Side-chain swaps in a nanobody directed at a Rathayibacter tetratricopeptide repeat protein

Target, a tetratricopeptide repeat protein (possibly a single domain of it) from an unclassified Rathayibacter: MAEFSAPVENVDAASAAVLIRRGVALRELGVIEGALEAFDRVVRPTVTSARPVELRAEALLERASTLLSDGRTAPARRDLERVLSRNPDSAAAHELLAVTGR

Starting nanobody (VHH): QVQLQESGGGLVQAGGSLRLSCAASGSTFRFHGMGWYRQAPGKQRELVAVILFVIIIYADSVKGRFTISRDNAKNTVYLQMDSLRPEDTAVYYCNAINFGFGAESYWGQGTQVTVSS

Predicted structure:
Amino acid sequence: MAEFSAPVENVDAASAAVLIRRGVALRELGVIEGALEAFDRVVRPTVTSARPVELRAEALLERASTLLSDGRTAPARRDLERVLSRNPDSAAAHELLAVTGR
Amino acid sequence: QVQLQESGGGLVQAGGSLRLSCAASGSTFRFHGMGWYRQAPGKQRELVAVILFVIIIYADSVKGRFTISRDNAKNTVYLQMDSLRPEDTAVYYCNAINFGFGAESYWGQGTQVTVSS
Repeated sequence: MAEFSAPVENVDAASAAVLIRRGVALRELGVIEGALEAFDRVVRPTVTSARPVELRAEALLERASTLLSDGRTAPARRDLERVLSRNPDSAAAHELLAVTGR
Repeated sequence: QVQLQESGGGLVQAGGSLRLSCAASGSTFRFHGMGWYRQAPGKQRELVAVILFVIIIYADSVKGRFTISRDNAKNTVYLQMDSLRPEDTAVYYCNAINFGFGAESYWGQGTQVTVSS
């Protein structure tokens, strides 16, 4: 299957913070796919990045919790494992994983 | 500087109810997690309930009896405690977590809850 090529995006710290706030607001309005897209834009790879590691981790945690609230356990677990691969002591990631049953 | 202030503790008969409150001051930014832990004499501190992002997590021992809620406008988290039992007797601590630049965790001073037979 051919994959569609997404535009390369340079997400710096200011843009990442705005996207996270946008995702949270969309989730509060019940626009789940819009929230997931906003978080994805922070999480996905970029060519160059001034994005702080903590903002990428926050977006992963927000996306995981949104996926869990939408019943999508497997992709949420994958996001949480990515958080733990960089920060094994993340209390948030451990607690959210417990909700998934593993 | 973030400060957490618990209130609502006290003495109550078994089967009774209490409502704990925890207000955050010194910051208007959204906390990613807010919740309650408790510690009884001679025991380790244990999770009671937490709102973490949009997920609510309860300890098994309190499910169906306790309800956590949050008022984002007031930066306040509540714990409604119903059908209280003597084994719920403990110091209850508020906790708040922010995962901005560097993870930061904040704790209140604690409020005593005593449930008599």

The site lay on the target's helices, where nonpolar V24, L61, L68, A91, A92, L96 and V99 were interspersed with polar S65, T66 and S69, basic R27, and acidic E28, E58, E62 and E95. Residues were numbered sequentially along each chain, without an antibody numbering scheme. All structures and binding effects were model predictions, and experiments might show otherwise. Each candidate carried one or more swaps in the nanobody and was compared with the parent, the best design up to that point.

Candidate 1 carried F53->Y in CDR2, where the phenylalanine lay against target L61, E62, S65 and L96. The swap was predicted to hurt binding. No reliable bound arrangement emerged, so the contacts could not explain the cost of the added hydroxyl.

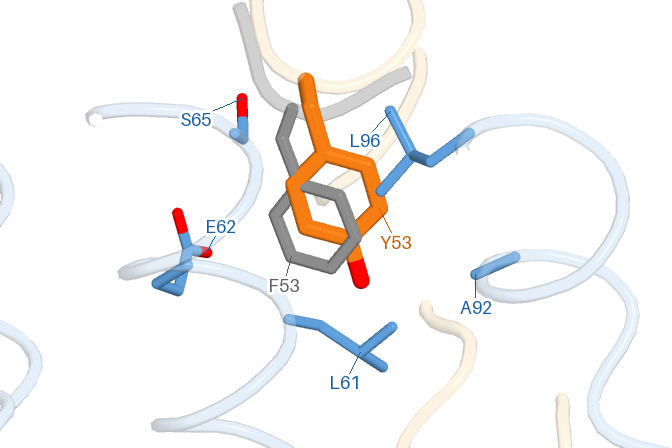
F53->Y beside target L61, E62, S65, A92 and L96, with the old side chain in gray, the new one in orange and target residues in blue. The close-ups each come from a single predicted structure, whose polar contacts are dashed; the text counts only contacts that most of the models share.

Candidate 2 carried F99->K in CDR3, replacing a ring that rested on target L61 and A92. Under this swap, predicted binding was worse, and the nanobody's placement became uncertain. A charged amine was probably a poor substitute for a ring covering nonpolar surface.

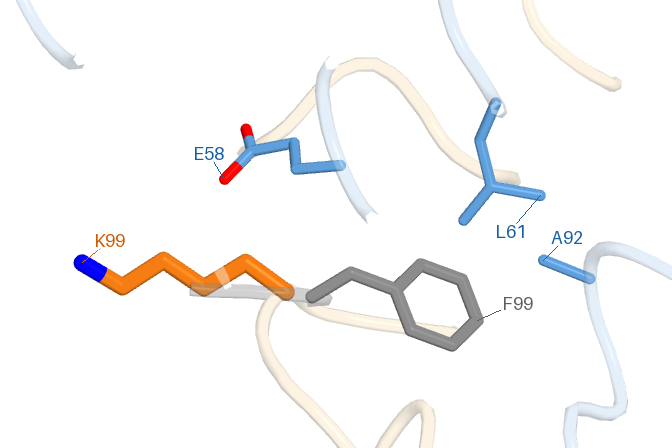
F99->K with target E58, L61 and A92.

Candidate 3 carried L52->I in CDR2, where the leucine touched target A92 and L96. This pushed predicted binding downward and left no dependable model of the complex. Isoleucine is as large as leucine but branches nearer the backbone, so shape may have mattered here.

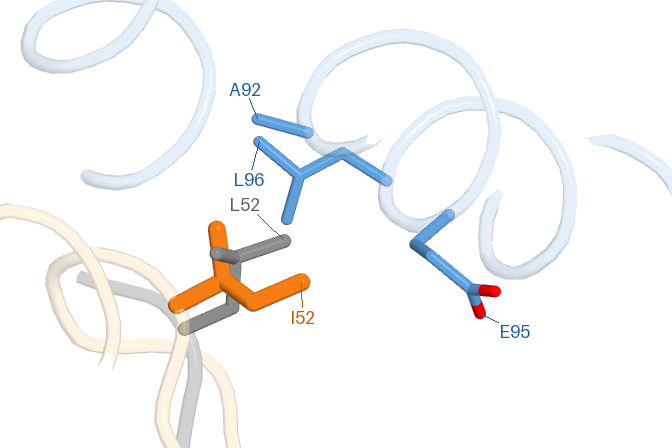
L52->I with target A92, E95 and L96.

Candidate 4 carried I55->V in CDR2, shortening a side chain that spanned target S65, L68, S69, L96 and V99. The swap hurt computed binding, and the binding mode was unresolved. Losing a carbon may have loosened the packing in this parent, although no contacts were available to confirm that.

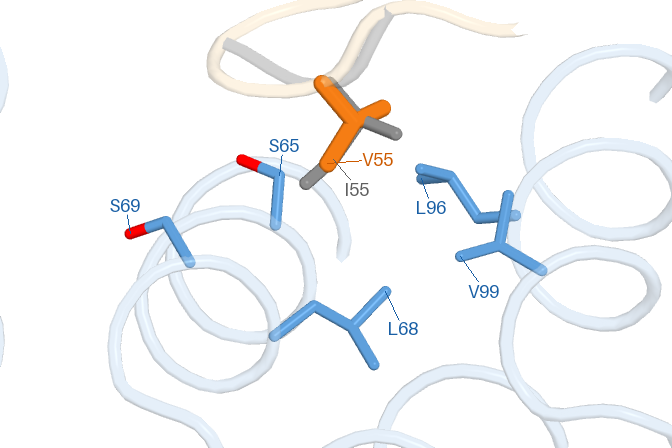
I55->V, overlaid on the parent's pose, with target S65, L68, S69, L96 and V99.

Candidate 5 combined R30->F and H32->Y in CDR1 with V54->E in CDR2. R30 touched target V24, lay near the like charge of R27, and formed salt bridges with E58 and E62. H32 packed against and hydrogen-bonded to target E58, while V54 met R27 and S65. Under these swaps, predicted binding was far worse, with no credible docking. Removing a positive charge and adding a negative one plausibly suited this acidic site badly, but no single swap could be blamed.

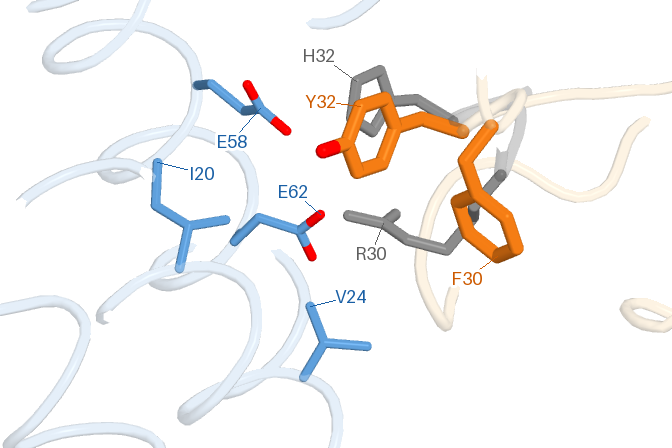
H32->Y and R30->F, overlaid on the parent's pose, with target I20, V24, E58 and E62.

Candidate 6 carried G33->R in CDR1, where the glycine had no persistent contact with the target. This pushed predicted binding sharply upward. The arginine formed a salt bridge with target E95, and the gain probably came from placing a long, positive side chain within reach of that carboxylate. Nearby contacts also shifted: nanobody L52 now met target E95 and L96, R30 bridged only to E62, F99 rested only on A92, and F101 left target P52. This candidate became the parent, carrying R33 forward.

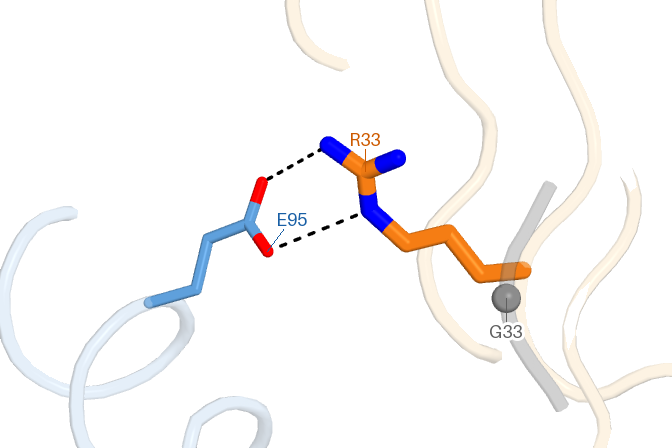
G33->R with target E95.

Candidate 7 carried H32->Y alone, at the CDR1 histidine that hydrogen-bonded to target E58. The swap was predicted to hurt binding severely, and the complex could not be modelled with confidence. Tyrosine is longer and holds its polar group farther out, so it probably could not reproduce the histidine's fit against the glutamate.

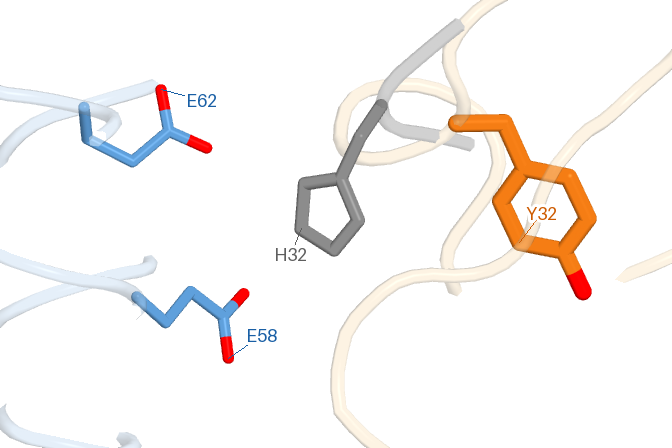
H32->Y, overlaid on the parent's pose, with target E58 and E62.

Candidate 8 combined I55->S with G100->E and F101->M in CDR3. I55 covered the target patch around L68, L96 and V99, whereas G100 and F101 had no lasting contacts. Under this combination, computed binding was much worse and no clear pose remained. A small, polar serine would cover the patch poorly, though the extra acid or the altered CDR3 could also have contributed.

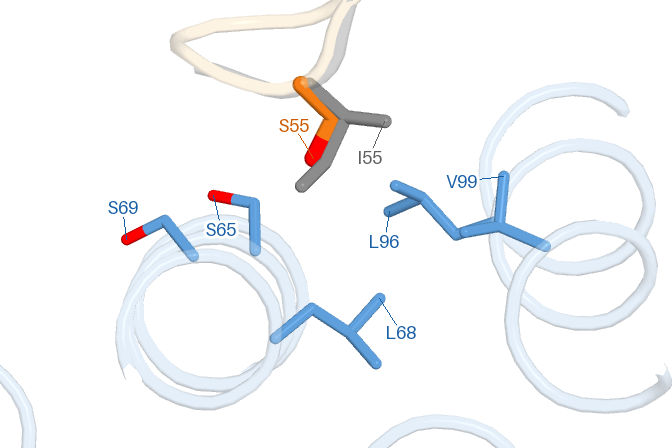
I55->S, overlaid on the parent's pose, with target S65, L68, S69, L96 and V99.

Candidate 9 combined R30->Y, F53->Y and F101->R. R30 touched target V24 and paired with E62, F53 lay on L61, E62, S65 and L96, and F101 made no regular contact. Together the swaps left predicted binding about where it was, and the parent was retained. Y30 stayed on target V24 and hydrogen-bonded to R27, while Y53 kept the old ring's contacts and added A92. R101 did not engage the target, and nanobody I55 lost its contact with S65. Gains and losses may have cancelled, but tyrosine at 53 could evidently be accommodated in this setting.

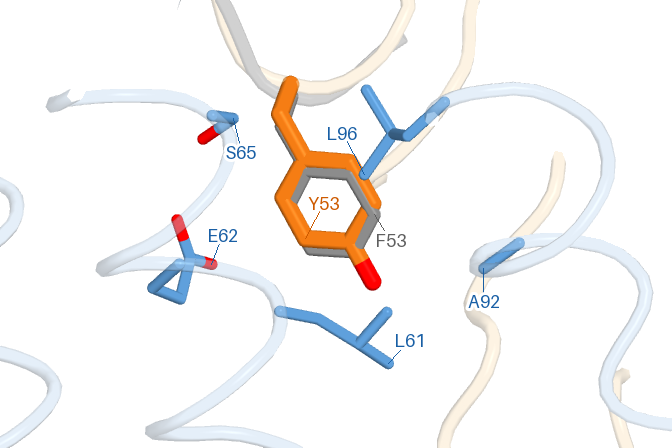
F53->Y with target L61, E62, S65, A92 and L96.

Candidate 10 combined F53->V, F99->L and F101->L. F53 sat between target L61, E62, S65 and L96, F99 touched A92, and F101 was free of the target. The set greatly hurt modelled binding and gave no trustworthy complex. The smaller aliphatic side chains may have left gaps where the rings at 53 and 99 had been, though their effects were not separated.

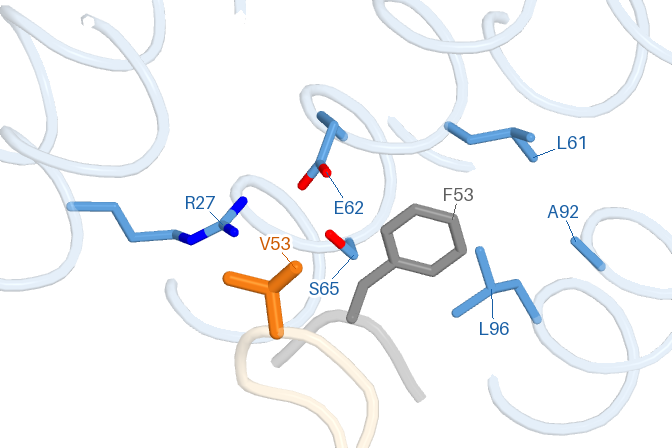
F53->V, overlaid on the parent's pose, with target R27, L61, E62, S65, A92 and L96.

Candidate 11 carried R30->K, at the arginine that lay on target V24, close to R27, and formed a salt bridge with E62. Under this swap, predicted binding was worse. The lysine only grazed target E28, retaining neither the packing nor the bridge. Positive charge alone therefore seemed insufficient at this position.

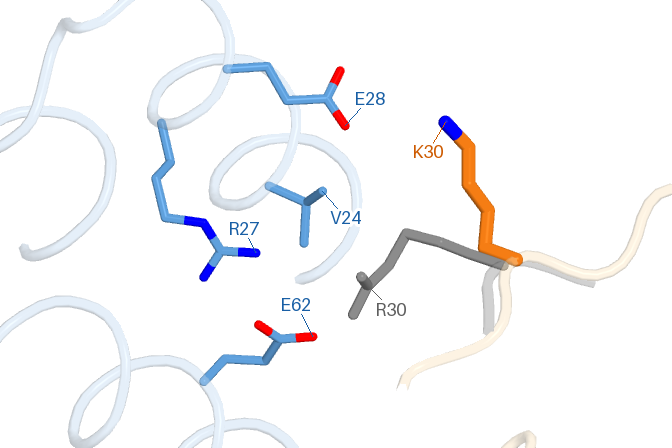
R30->K with target V24, R27, E28 and E62.

Candidate 12 combined L52->I, F53->S and I55->K in CDR2. All of the original residues touched target L96, with L52 also meeting E95, F53 reaching L61 and E62, and I55 covering L68 and V99. The swaps drove predicted binding steeply downward, and no settled pose was found. Putting polar and charged groups against a largely nonpolar surface was a likely cause, and L52->I had already been unfavorable alone.

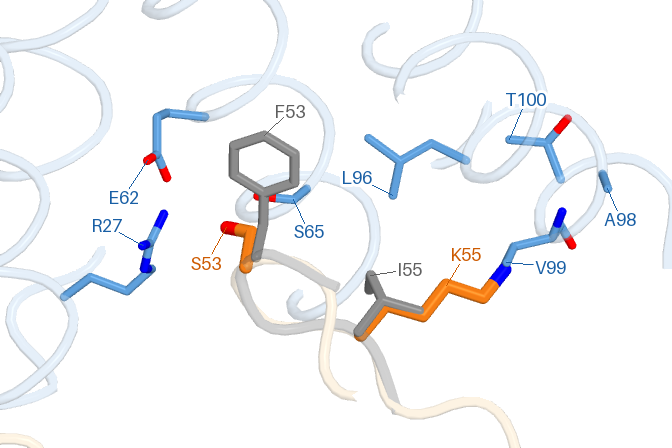
I55->K and F53->S, overlaid on the parent's pose, with target R27, E62, S65, L96, A98, V99 and T100.

Candidate 13 carried F53->G, removing the side chain that contacted target L61, E62, S65 and L96. This was predicted to hurt binding badly, and the docking became unreliable. As a single swap, it suggested that the ring was an important anchor, although glycine could also have made CDR2 more flexible.

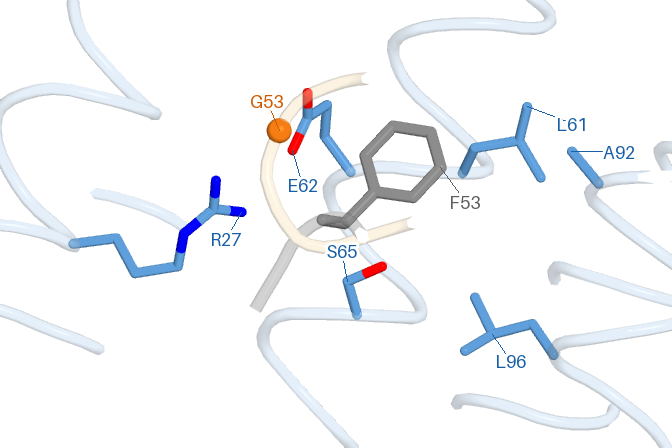
F53->G with target R27, L61, E62, S65, A92 and L96.

Candidate 14 combined H32->Y, F53->Y and I55->V. H32 bonded to target E58, while F53 and I55 covered the surface from L61 to V99. Under these swaps, computed binding was far worse, without a well-defined complex. H32->Y had caused a large loss by itself in this parent and could have accounted for the result, so little was learned about the CDR2 swaps.

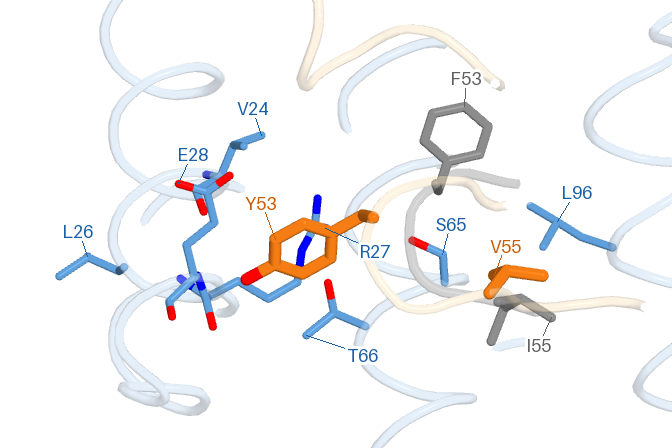
F53->Y and I55->V, overlaid on the parent's pose, with target V24, L26, R27, E28, S65, T66 and L96.

Candidate 15 combined H32->Y, I55->V and F99->K, at residues that touched target E58, the patch around L68, and A92, respectively. These pushed predicted binding far downward, and the nanobody's position was again uncertain. Tyrosine at 32 was a likely contributor, possibly compounded by the loss of the ring at 99.

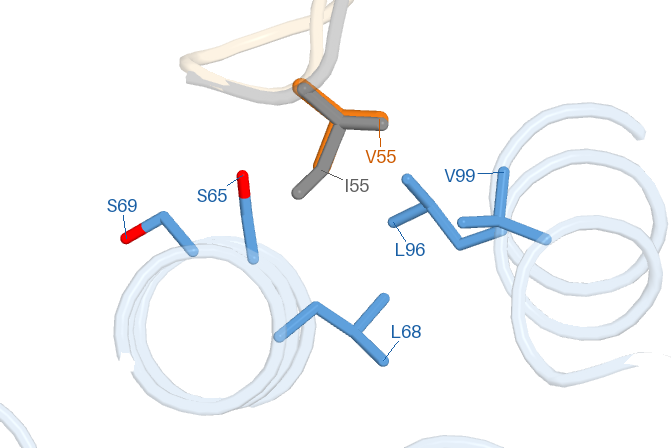
I55->V with target S65, L68, S69, L96 and V99.

Candidate 16 carried R30->Y alone, replacing the arginine that touched target V24 and paired with E62 near R27. The swap made essentially no difference to predicted binding, and the parent was kept. The tyrosine stayed against V24 and hydrogen-bonded to E62. Since lysine had lost both contacts and fared worse, packing plus a polar partner appeared to matter more than charge.

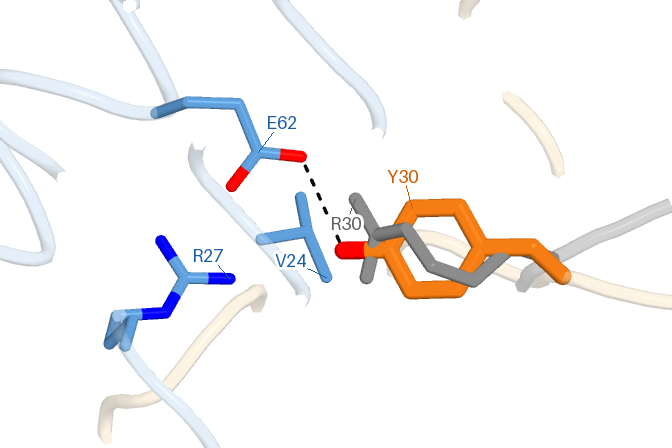
R30->Y with target V24, R27 and E62.

Candidate 17 combined F53->Y and I55->V with A103->P in CDR3. F53 touched target L61, E62, S65 and L96, I55 touched S65, L68, S69, L96 and V99, and A103 had no stable contact. Under these swaps, predicted binding was better, and all three were kept. Y53 preserved the ring's contacts, V55 lost only S69, and P103 stayed clear of the target, so the contacts did not explain the gain. Proline may have stiffened CDR3, but it was never tested alone. Both CDR2 swaps had been unfavorable singly in the starting design, which suggested that their effects depended on the surrounding sequence.

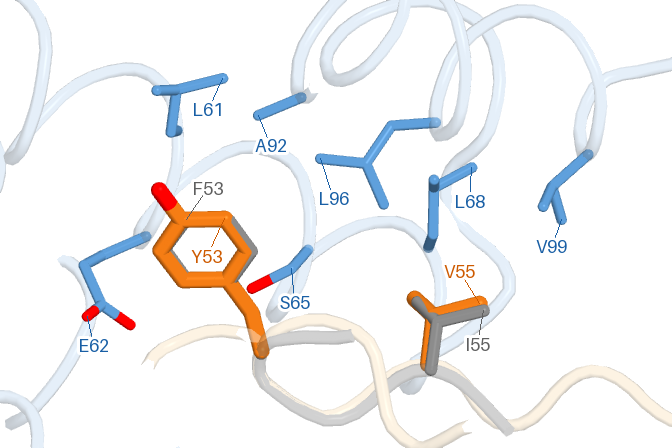
F53->Y and I55->V with target L61, E62, S65, L68, A92, L96 and V99.

Candidate 17 was the best design overall, differing from the start by G33->R, F53->Y, I55->V and A103->P. Its interface was modelled with confidence, and its predicted binding was far better than that of the starting nanobody.

Final nanobody: QVQLQESGGGLVQAGGSLRLSCAASGSTFRFHRMGWYRQAPGKQRELVAVILYVVIIYADSVKGRFTISRDNAKNTVYLQMDSLRPEDTAVYYCNAINFGFGPESYWGQGTQVTVSS

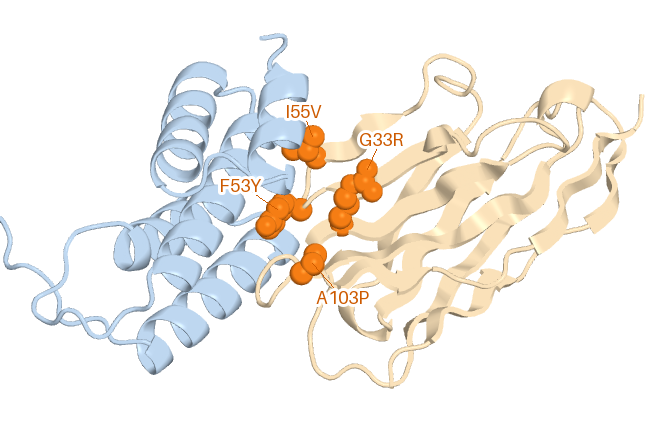
The final complex, with the target in pale blue, the nanobody in pale orange and side chains that differ from the start as orange spheres.

Overall, the predictions favored a nonpolar CDR2 surface flanked by partners for the target's glutamates. Arginine at nanobody position 33, paired with target E95, gave the only large gain. Position 30 accepted arginine, which bridged to target E58 and E62 in the final model, or tyrosine. Position 53 called for an aromatic ring over target L61, E62, S65 and L96, and position 55 for isoleucine or, in the final context, valine against L68, L96 and V99. Leucine at 52 and phenylalanine at 99 were preferred to the alternatives tried. Nanobody V54, I57 and framework N72 completed the interface, meeting target R27 and S65, E95 and V99, and E28, respectively, though none was varied alone.

The predictions argued against lysine at 30 or 99, isoleucine at 52, and loss of the ring at 53. They also disfavored tyrosine in place of H32, even though that histidine's contact with target E58 was not evident in the final model. Serine and lysine at 55 appeared only in unfavorable combinations, so the expected preference there remained a branched, nonpolar side chain.